Mutations in a nanobody designed against NrdH-redoxin

The starting design was a 122-residue nanobody (VHH), modelled with its framework and CDR loops against one helix and nearby loops of NrdH-redoxin from the TACK group of archaea.

Target sequence: MERIKRKLRVYTTPKCIRCRQLKRWLKIKGFEFEELDLSNTEVQADLVMKDVYSTSSPILEVGKRFIMANEIFEGERLNEKVLQEALEASSR

Starting nanobody: QVQLQESGGGLVQAGGSLRLSCAAAGRTSNIINMGWFRQAPGKEREFVGTMRLRRGSTYYADSVKGRFIISRDNAKNTVYLQMNSLKPEDTAVYYCAALVDDEDSDYYETYWGQGTQVTVSS

Backbone model:
């Protein structure tokens, strides 16, 4: 495979409104991402290895950084500035 | 690339002790965290403990705190799990994991071992 994928991972739970908001925003902005089920214990094991112990969804993995739900959202709204800064930094 | 090989599993009586080893091979200088997980038949994989290799700090699941100790031998790229006061509920396949921070990669990568069986008889 010659295509370079940006390795974004979105950790979600079923019936998660915030998760849908984040995924929609990423798609509109043209980002590709892998979606991982945070209720899956194999997914949780990988997160623990990366020192991520929170299970509050969504979680955004951008390269070697993790952005938690309370950073992704300011109240009910997406914190677009935080997201844009994180996504631009990882694309270098 | 990192390869992990667990060893030291076996049959032990309740109350006994066992020491597991996890030998890392390959590009081991990039390993920043190592951890132990376990899976009993018909159950989901369970976190046991992790160690940040640079500082040596450890973190344990509540079910094993005070009984299990993670240590390492830097000269041999080996991490150990000392299991004391073993109980029948500790029976499981134990897996070693390593988190790799490759400077040439924008991503962390987790590598897993093949597992070693621990059976605790009552």
């Amino acid at each position: 495979m010659e295509r370079i994928k940006r390795k974004l991972r979105v950790y979600t739970t079923p019936k998660c409104i915030r998760c849908r908001q984040l995924k929609r925003w990423l798609k509109i902005k043209g980002f590709e991402f892998e979606e991982l089920d945070l209720s899956n214990t194999e997914v949780q094991a990988d997160l623990v290895m990366k020192d991520v112990y929170s299970t509050s969804s969504p979680i955004l993995e951008v390269g070697k950084r993790f952005i938690m739900a309370n950073e992704i959202f300011e109240g009910e709204r997406l914190n677009e500035k935080v997201l844009q800064e994180a996504l631009e930094a990882s694309s270098r | 690339q990192v390869q992990l090989q667990e060893s030291g599993g076996g049959l032990v009586q309740a109350g006994g002790s066992l020491r597991l080893s996890c030998a890392a091979a390959g590009r081991t200088s990039n390993i920043i965290n190592m951890g132990w997980f376990r899976q009993a038949p018909g159950k989901e994989r369970e976190f046991v403990g992790t160690m940040r290799l640079r500082r040596g700090s450890t973190y344990y699941a509540d079910s094993v705190k005070g009984r299990f100790i993670i240590s390492r031998d830097n000269a041999k790229n080996t991490v150990y799990l000392q299991m004391n006061s073993l109980k029948p509920e500790d029976t499981a396949v134990y897996y070693c994991a390593a988190l790799v921070d490759d400077e040439d990669s924008d991503y962390y990568e987790t590598y897993w071992g093949q597992g070693t069986q621990v059976t605790v008889s009552s």

Residues are numbered sequentially along each chain, without an antibody numbering scheme. Framework residues Phe37, Glu44, Phe47 and Trp112 lay along the target helix, covering its Thr41, Ala45, Val48 and Met49. CDR1 and CDR2 reached target Asp51 just beyond the helix, while CDR3 stretched from target Met49 to the loop residues Lys64 and Lys7. All structures and outcomes here were computed, with a predicted interface score standing in for any experiment. Each candidate was made by mutating the running best nanobody and was compared with it.

The first candidate, D102S, altered a CDR3 aspartate whose backbone hydrogen-bonded to target Lys64. The score was essentially unchanged, and the starting design remained the running best. Serine kept the bond, as expected for an interaction that does not use the side chain.

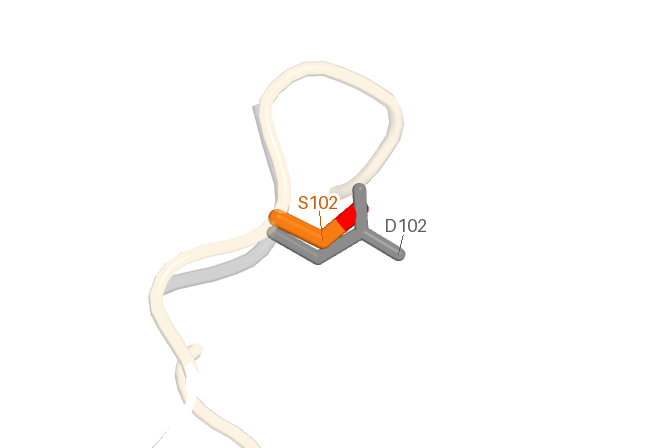
D102S, with no target residue close enough to draw; close-ups show the old side chain in gray, the new in orange and target residues in blue. These views use one predicted model apiece and draw its polar contacts as dashes; some don't hold up in repeat predictions, and the text doesn't count them.

L99F replaced a CDR3 leucine that rested against target Met49 and Lys50. It was predicted to weaken binding and was dropped. The complex could no longer be placed with confidence, perhaps because a rigid ring fits this part of the helix less well than a branched aliphatic chain.

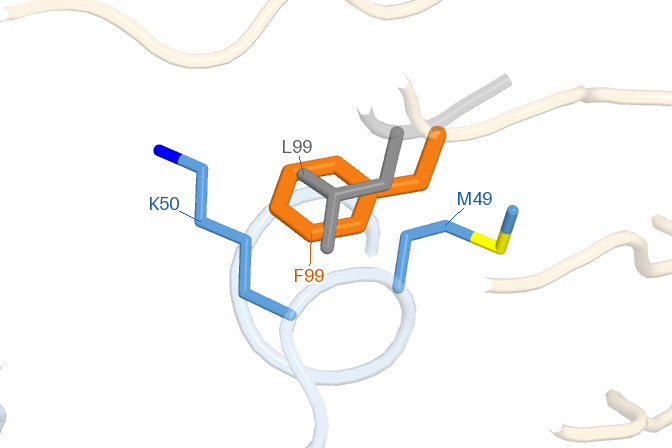
L99F beside target Met49 and Lys50.

A98T/Y108W changed two CDR3 residues: Ala98, which grazed target Met49, and Tyr108, which lay against target Lys64. The pair made no appreciable difference and was not kept. Thr98 remained peripheral, while the larger Trp108 reached target Lys50 as well as Lys64.

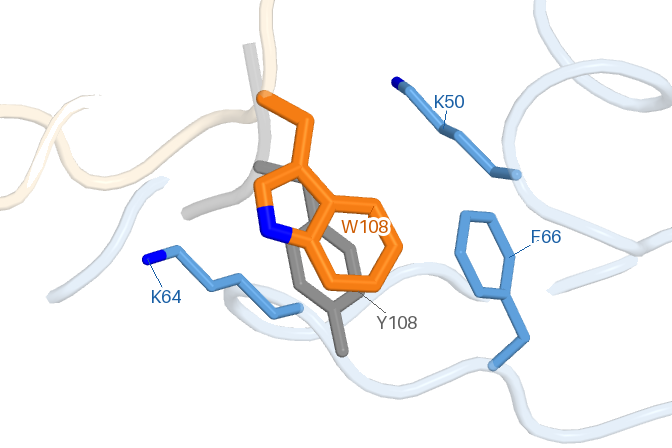
Y108W with target Lys50, Lys64 and Phe66.

In Y59W/Y107L, the original CDR2 tyrosine contacted target Tyr53 and the CDR3 tyrosine contacted target Lys7. This candidate scored level with the running best and was set aside. Trp59 hardly reached Tyr53, and Leu107 met target Lys7 and Gly63. Binder Asp106 and Glu109 gained salt bridges to target Lys64 and Arg9, respectively, but Asn33 lost its hydrogen bond to target Asp51, so the changes may have offset each other.

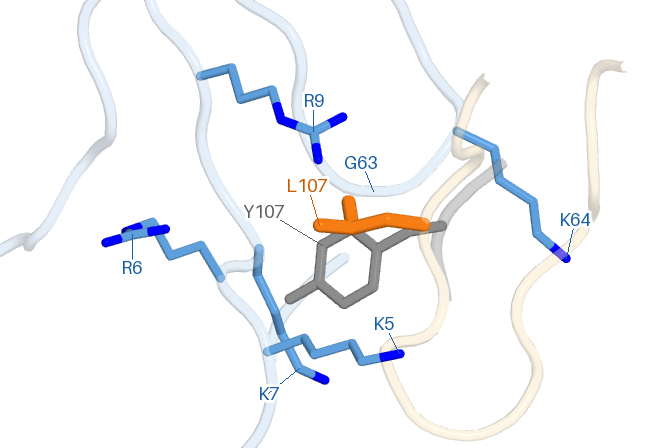
Y107L among target Arg6, Lys7, Arg9, Gly63 and Lys64.

Y59V/D101L replaced the same partner of target Tyr53, along with a CDR3 aspartate salt-bridged to target Lys64. Predicted binding held steady, and neither mutation was retained. Val59 made little contact, and Leu101 leaned on Lys64. New interactions of binder Asp106 and Tyr107 with target Arg6, Lys7 and Arg9 may have compensated for the missing charge pair.

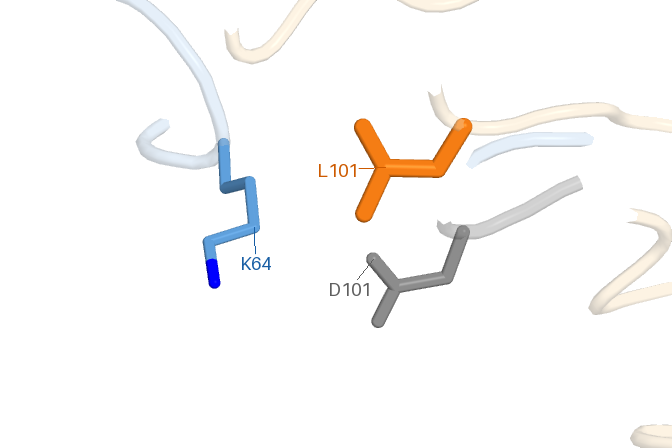
D101L next to target Lys64.

G35E/D102K combined a mutation at CDR1 Gly35, which lightly touched target Met49, with a charge reversal at Asp102, whose backbone bonded to target Lys64. The result was a large predicted loss, and the pair was discarded. No reliable binding arrangement emerged. Glutamate may have crowded the hydrophobic methionine, or lysine may have been repelled by the target's basic residues.

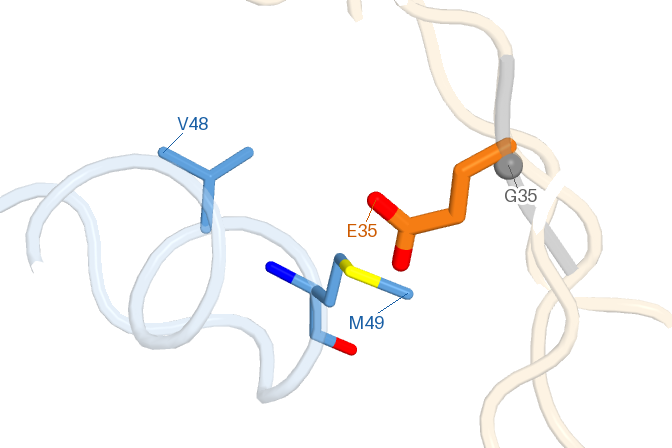
G35E near target Val48 and Met49.

D102S/S105G shortened two CDR3 residues that both hydrogen-bonded to target Lys64 through their backbones. With the score about the same, the running best stayed. Gly105 preserved its bond whereas Ser102 had no consistent contact, suggesting that the bond from position 102 was dispensable.

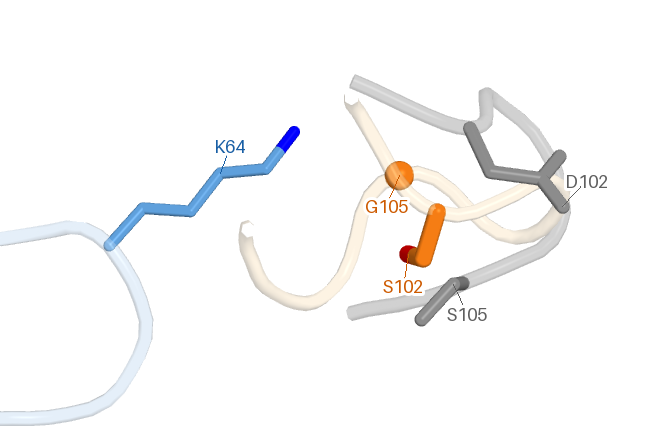
S105G and D102S with target Lys64, the old binder overlaid on the new pose.

A97M/Y108W enlarged CDR3 Ala97, which sat against target Met49, and Tyr108, the neighbour of target Lys64. It was inferior by the score and was not adopted. Its placement on the target was uncertain. Because Trp108 had been tolerated alongside A98T, crowding by Met97 is the likelier explanation, although that mutation was not tested alone.

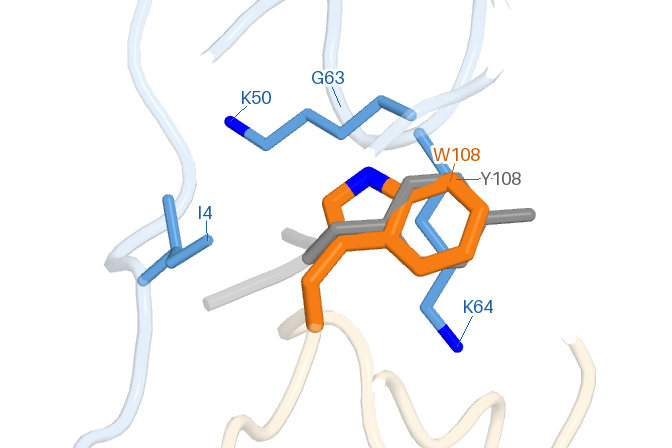
Y108W with target Ile4, Lys50, Gly63 and Lys64.

N33R/T110L replaced two polar residues. Asn33 in CDR1 hydrogen-bonded to target Asp51 and the Met49 backbone, and Thr110 in CDR3 hydrogen-bonded to target Asp46 while touching Met49. There was neither a clear predicted gain nor a loss, so the starting design stood. Arg33 formed a salt bridge with target Asp51 and a hydrogen bond with Tyr53, but lacked the backbone bond. Leu110 touched target Asp46 and Met49 but could not hydrogen-bond through its side chain.

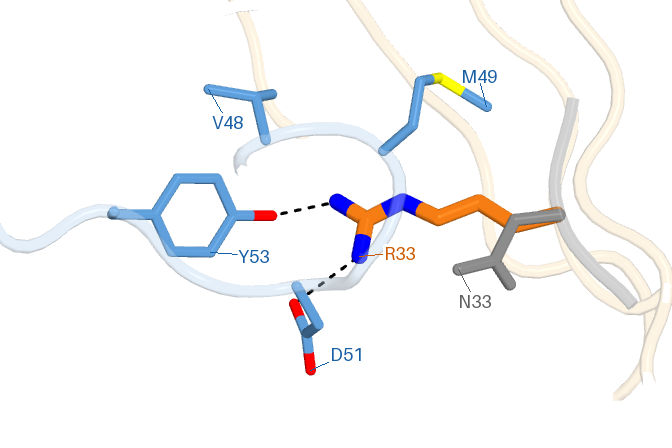
N33R with target Val48, Met49, Asp51 and Tyr53.

Y108D/T110R introduced charges in place of the tyrosine on target Lys64 and the threonine on target Asp46 and Met49. The candidate was predicted to weaken binding greatly and was rejected. No dependable pose was obtained. Although opposite charges were available on the target, losing the aromatic surface or forcing a long arginine against the helix may have outweighed any attraction.

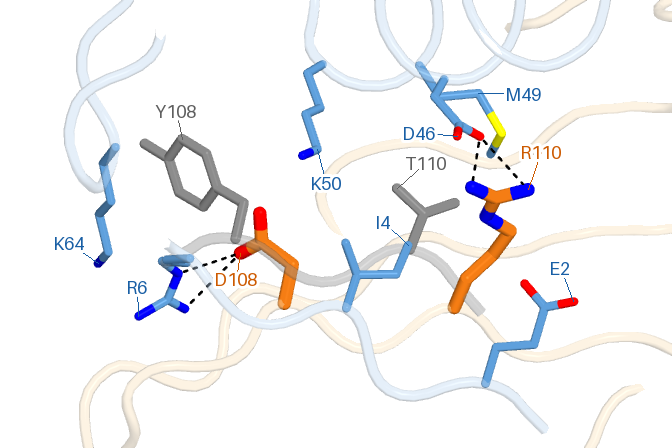
Y108D and T110R with target Arg6, Asp46, Met49, Lys50 and Lys64.

N33K/E109D mutated the asparagine bonded to target Met49 and Asp51, together with a CDR3 glutamate that had no stable target contact. This produced a large predicted gain and became the running best. Lys33 kept the Met49 backbone bond, lay against that residue and formed a salt bridge with target Asp51, a combination that arginine had not achieved. Asp109 paired with target Arg6 and Arg9. Elsewhere, binder Asp102 and Ser105 engaged target Arg6, and the backbone of framework Arg45 bonded to target Thr41. Better charge matching in two places plausibly contributed, but the share of each mutation is unknown.

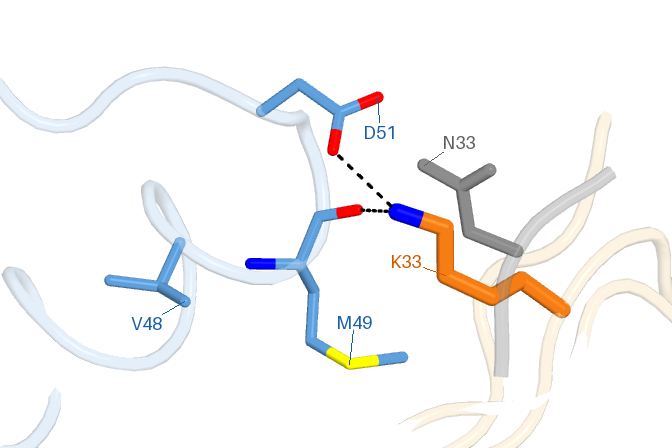
N33K with target Val48, Met49 and Asp51.

On this new background, S105G removed a serine side chain from a position that now touched and hydrogen-bonded to target Arg6. The score was comparable, and serine was retained. Gly105 bonded to target Lys64 through its backbone, and binder Tyr107 moved from target Arg6 to Lys7. The salt bridges from binder Asp102 to Arg6 and Asp106 to Lys64 disappeared, suggesting that this stretch of CDR3 had several similarly favorable arrangements.

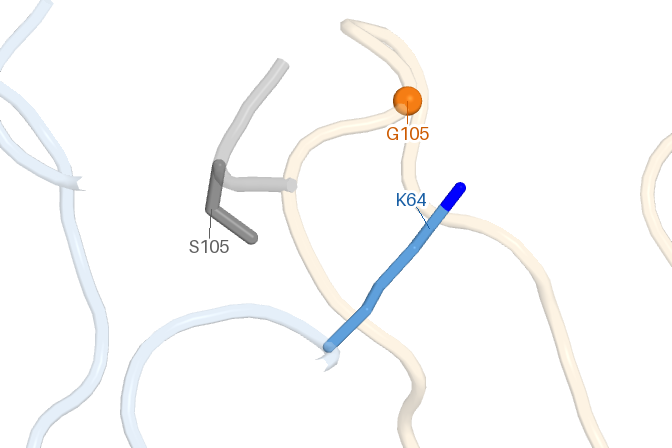
S105G with target Lys64, the old binder overlaid on the new pose.

T50A trimmed a CDR2 threonine that only brushed target Met49. It was superior by the score and was carried forward. Ala50 had no persistent target contact, so the contacts do not explain the gain. A smaller side chain may have left more room around the methionine.

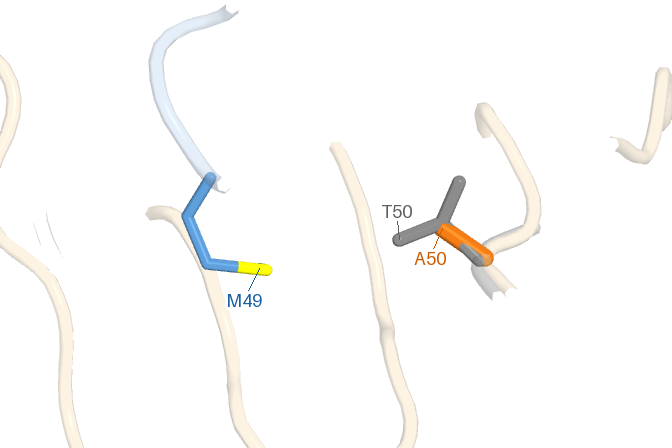
T50A near target Met49.

D102S/D106T removed two CDR3 charges. Asp102 formed a salt bridge with target Arg6, while Asp106 paired with target Arg3 and Lys64 and shared a backbone hydrogen bond with the latter. The pair was predicted to strengthen binding and joined the running best. Ser102 had no regular contact, and Thr106 only skimmed target Gly63 and Lys64. Binder Ser105 regained its backbone bond to Lys64, and Tyr107 settled against target Lys7, giving up its contacts with Arg6 and Arg9 and its bond to the Lys7 backbone. The loop may have seated better, but the contacts offer no clear reason, and D102S had been tested alone only in the starting design.

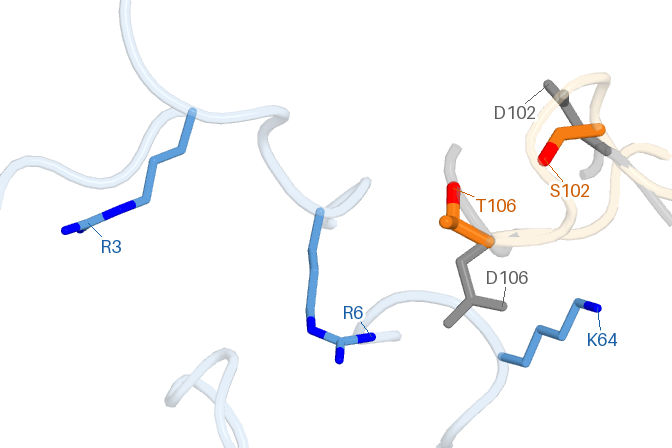
D106T and D102S with target Arg3, Arg6 and Lys64.

K33Y/L99Y put tyrosines in place of the lysine bound to target Met49 and Asp51 and the leucine against target Met49 and Lys50. It was far inferior by the score and was discarded. The modelled complex was too uncertain to assign contacts. Tyr33 could not supply the salt bridge, and a ring at position 99 had already been unfavorable, so both may have contributed.

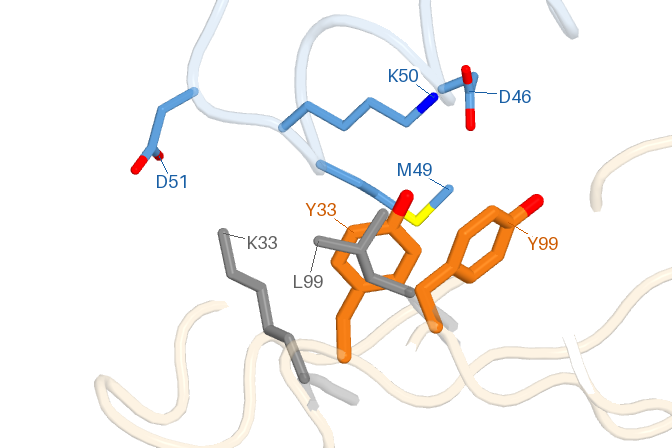
K33Y and L99Y with target Asp46, Met49, Lys50 and Asp51.

L99W/Y108E changed that same leucine and Tyr108, which lay on target Lys64 and bonded to target Arg9 through its backbone. A large predicted loss followed, leaving the running best in place. Trp99 still touched target Met49 and Lys50, but Glu108 scarcely reached Arg9 and the nanobody shifted. Binder Arg45 lost its hold on target Thr41 and Ala45, and Ser105 lost its bond to Lys64. Added bulk at 99, loss of the ring at 108, or both could have displaced it.

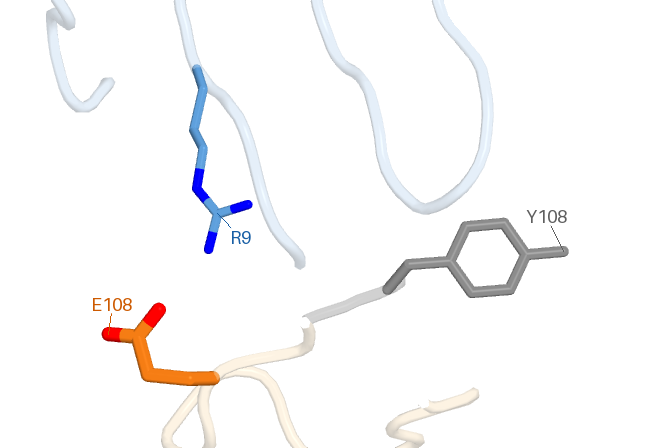
Y108E with target Arg9, the old binder overlaid on the new pose.

The best design overall carried N33K/T50A/D102S/D106T/E109D. It was far superior to the start by the score, and its interface was predicted with confidence.

Final nanobody: QVQLQESGGGLVQAGGSLRLSCAAAGRTSNIIKMGWFRQAPGKEREFVGAMRLRRGSTYYADSVKGRFIISRDNAKNTVYLQMNSLKPEDTAVYYCAALVDSEDSTYYDTYWGQGTQVTVSS

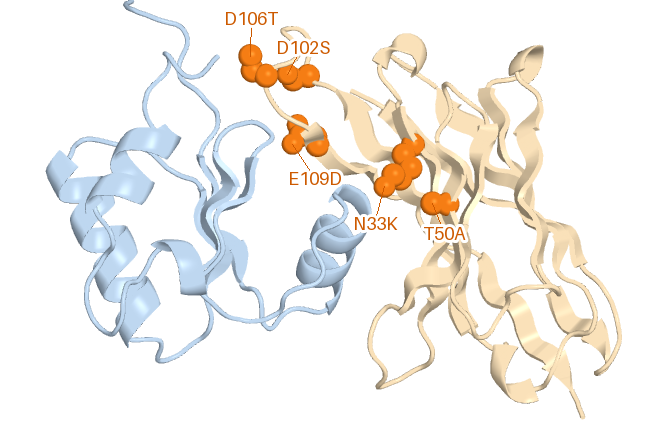
The final complex, with the target in pale blue, the binder in pale orange and side chains differing from the start as orange spheres.

For this target, the predictions favor a close hydrophobic fit around its helical Ala45, Val48 and Met49, supplied by binder Phe37, Phe47, Ala97, Leu99, Thr110 and Trp112. Charge pairs surround that core: binder Lys33 and Arg52 with target Asp51, binder Arg45 with target Glu42, binder Asp109 with target Arg9, and binder Asp101 with target Lys64, though the last appeared replaceable. The preferred binder has lysine at 33, leucine at 99, an aromatic residue at 108 against target Lys64, and small residues at 35, 50 and 97. Positions 59, 105 and 107 tolerated substitution, and small neutral residues together suited 102 and 106 despite the nearby positive charges.

The clearest thing to avoid is an aromatic ring at binder position 99. On weaker evidence from paired mutations, the predictions also disfavor acids at 35 or 108, tyrosine at 33, methionine at 97, lysine at 102 and arginine at 110.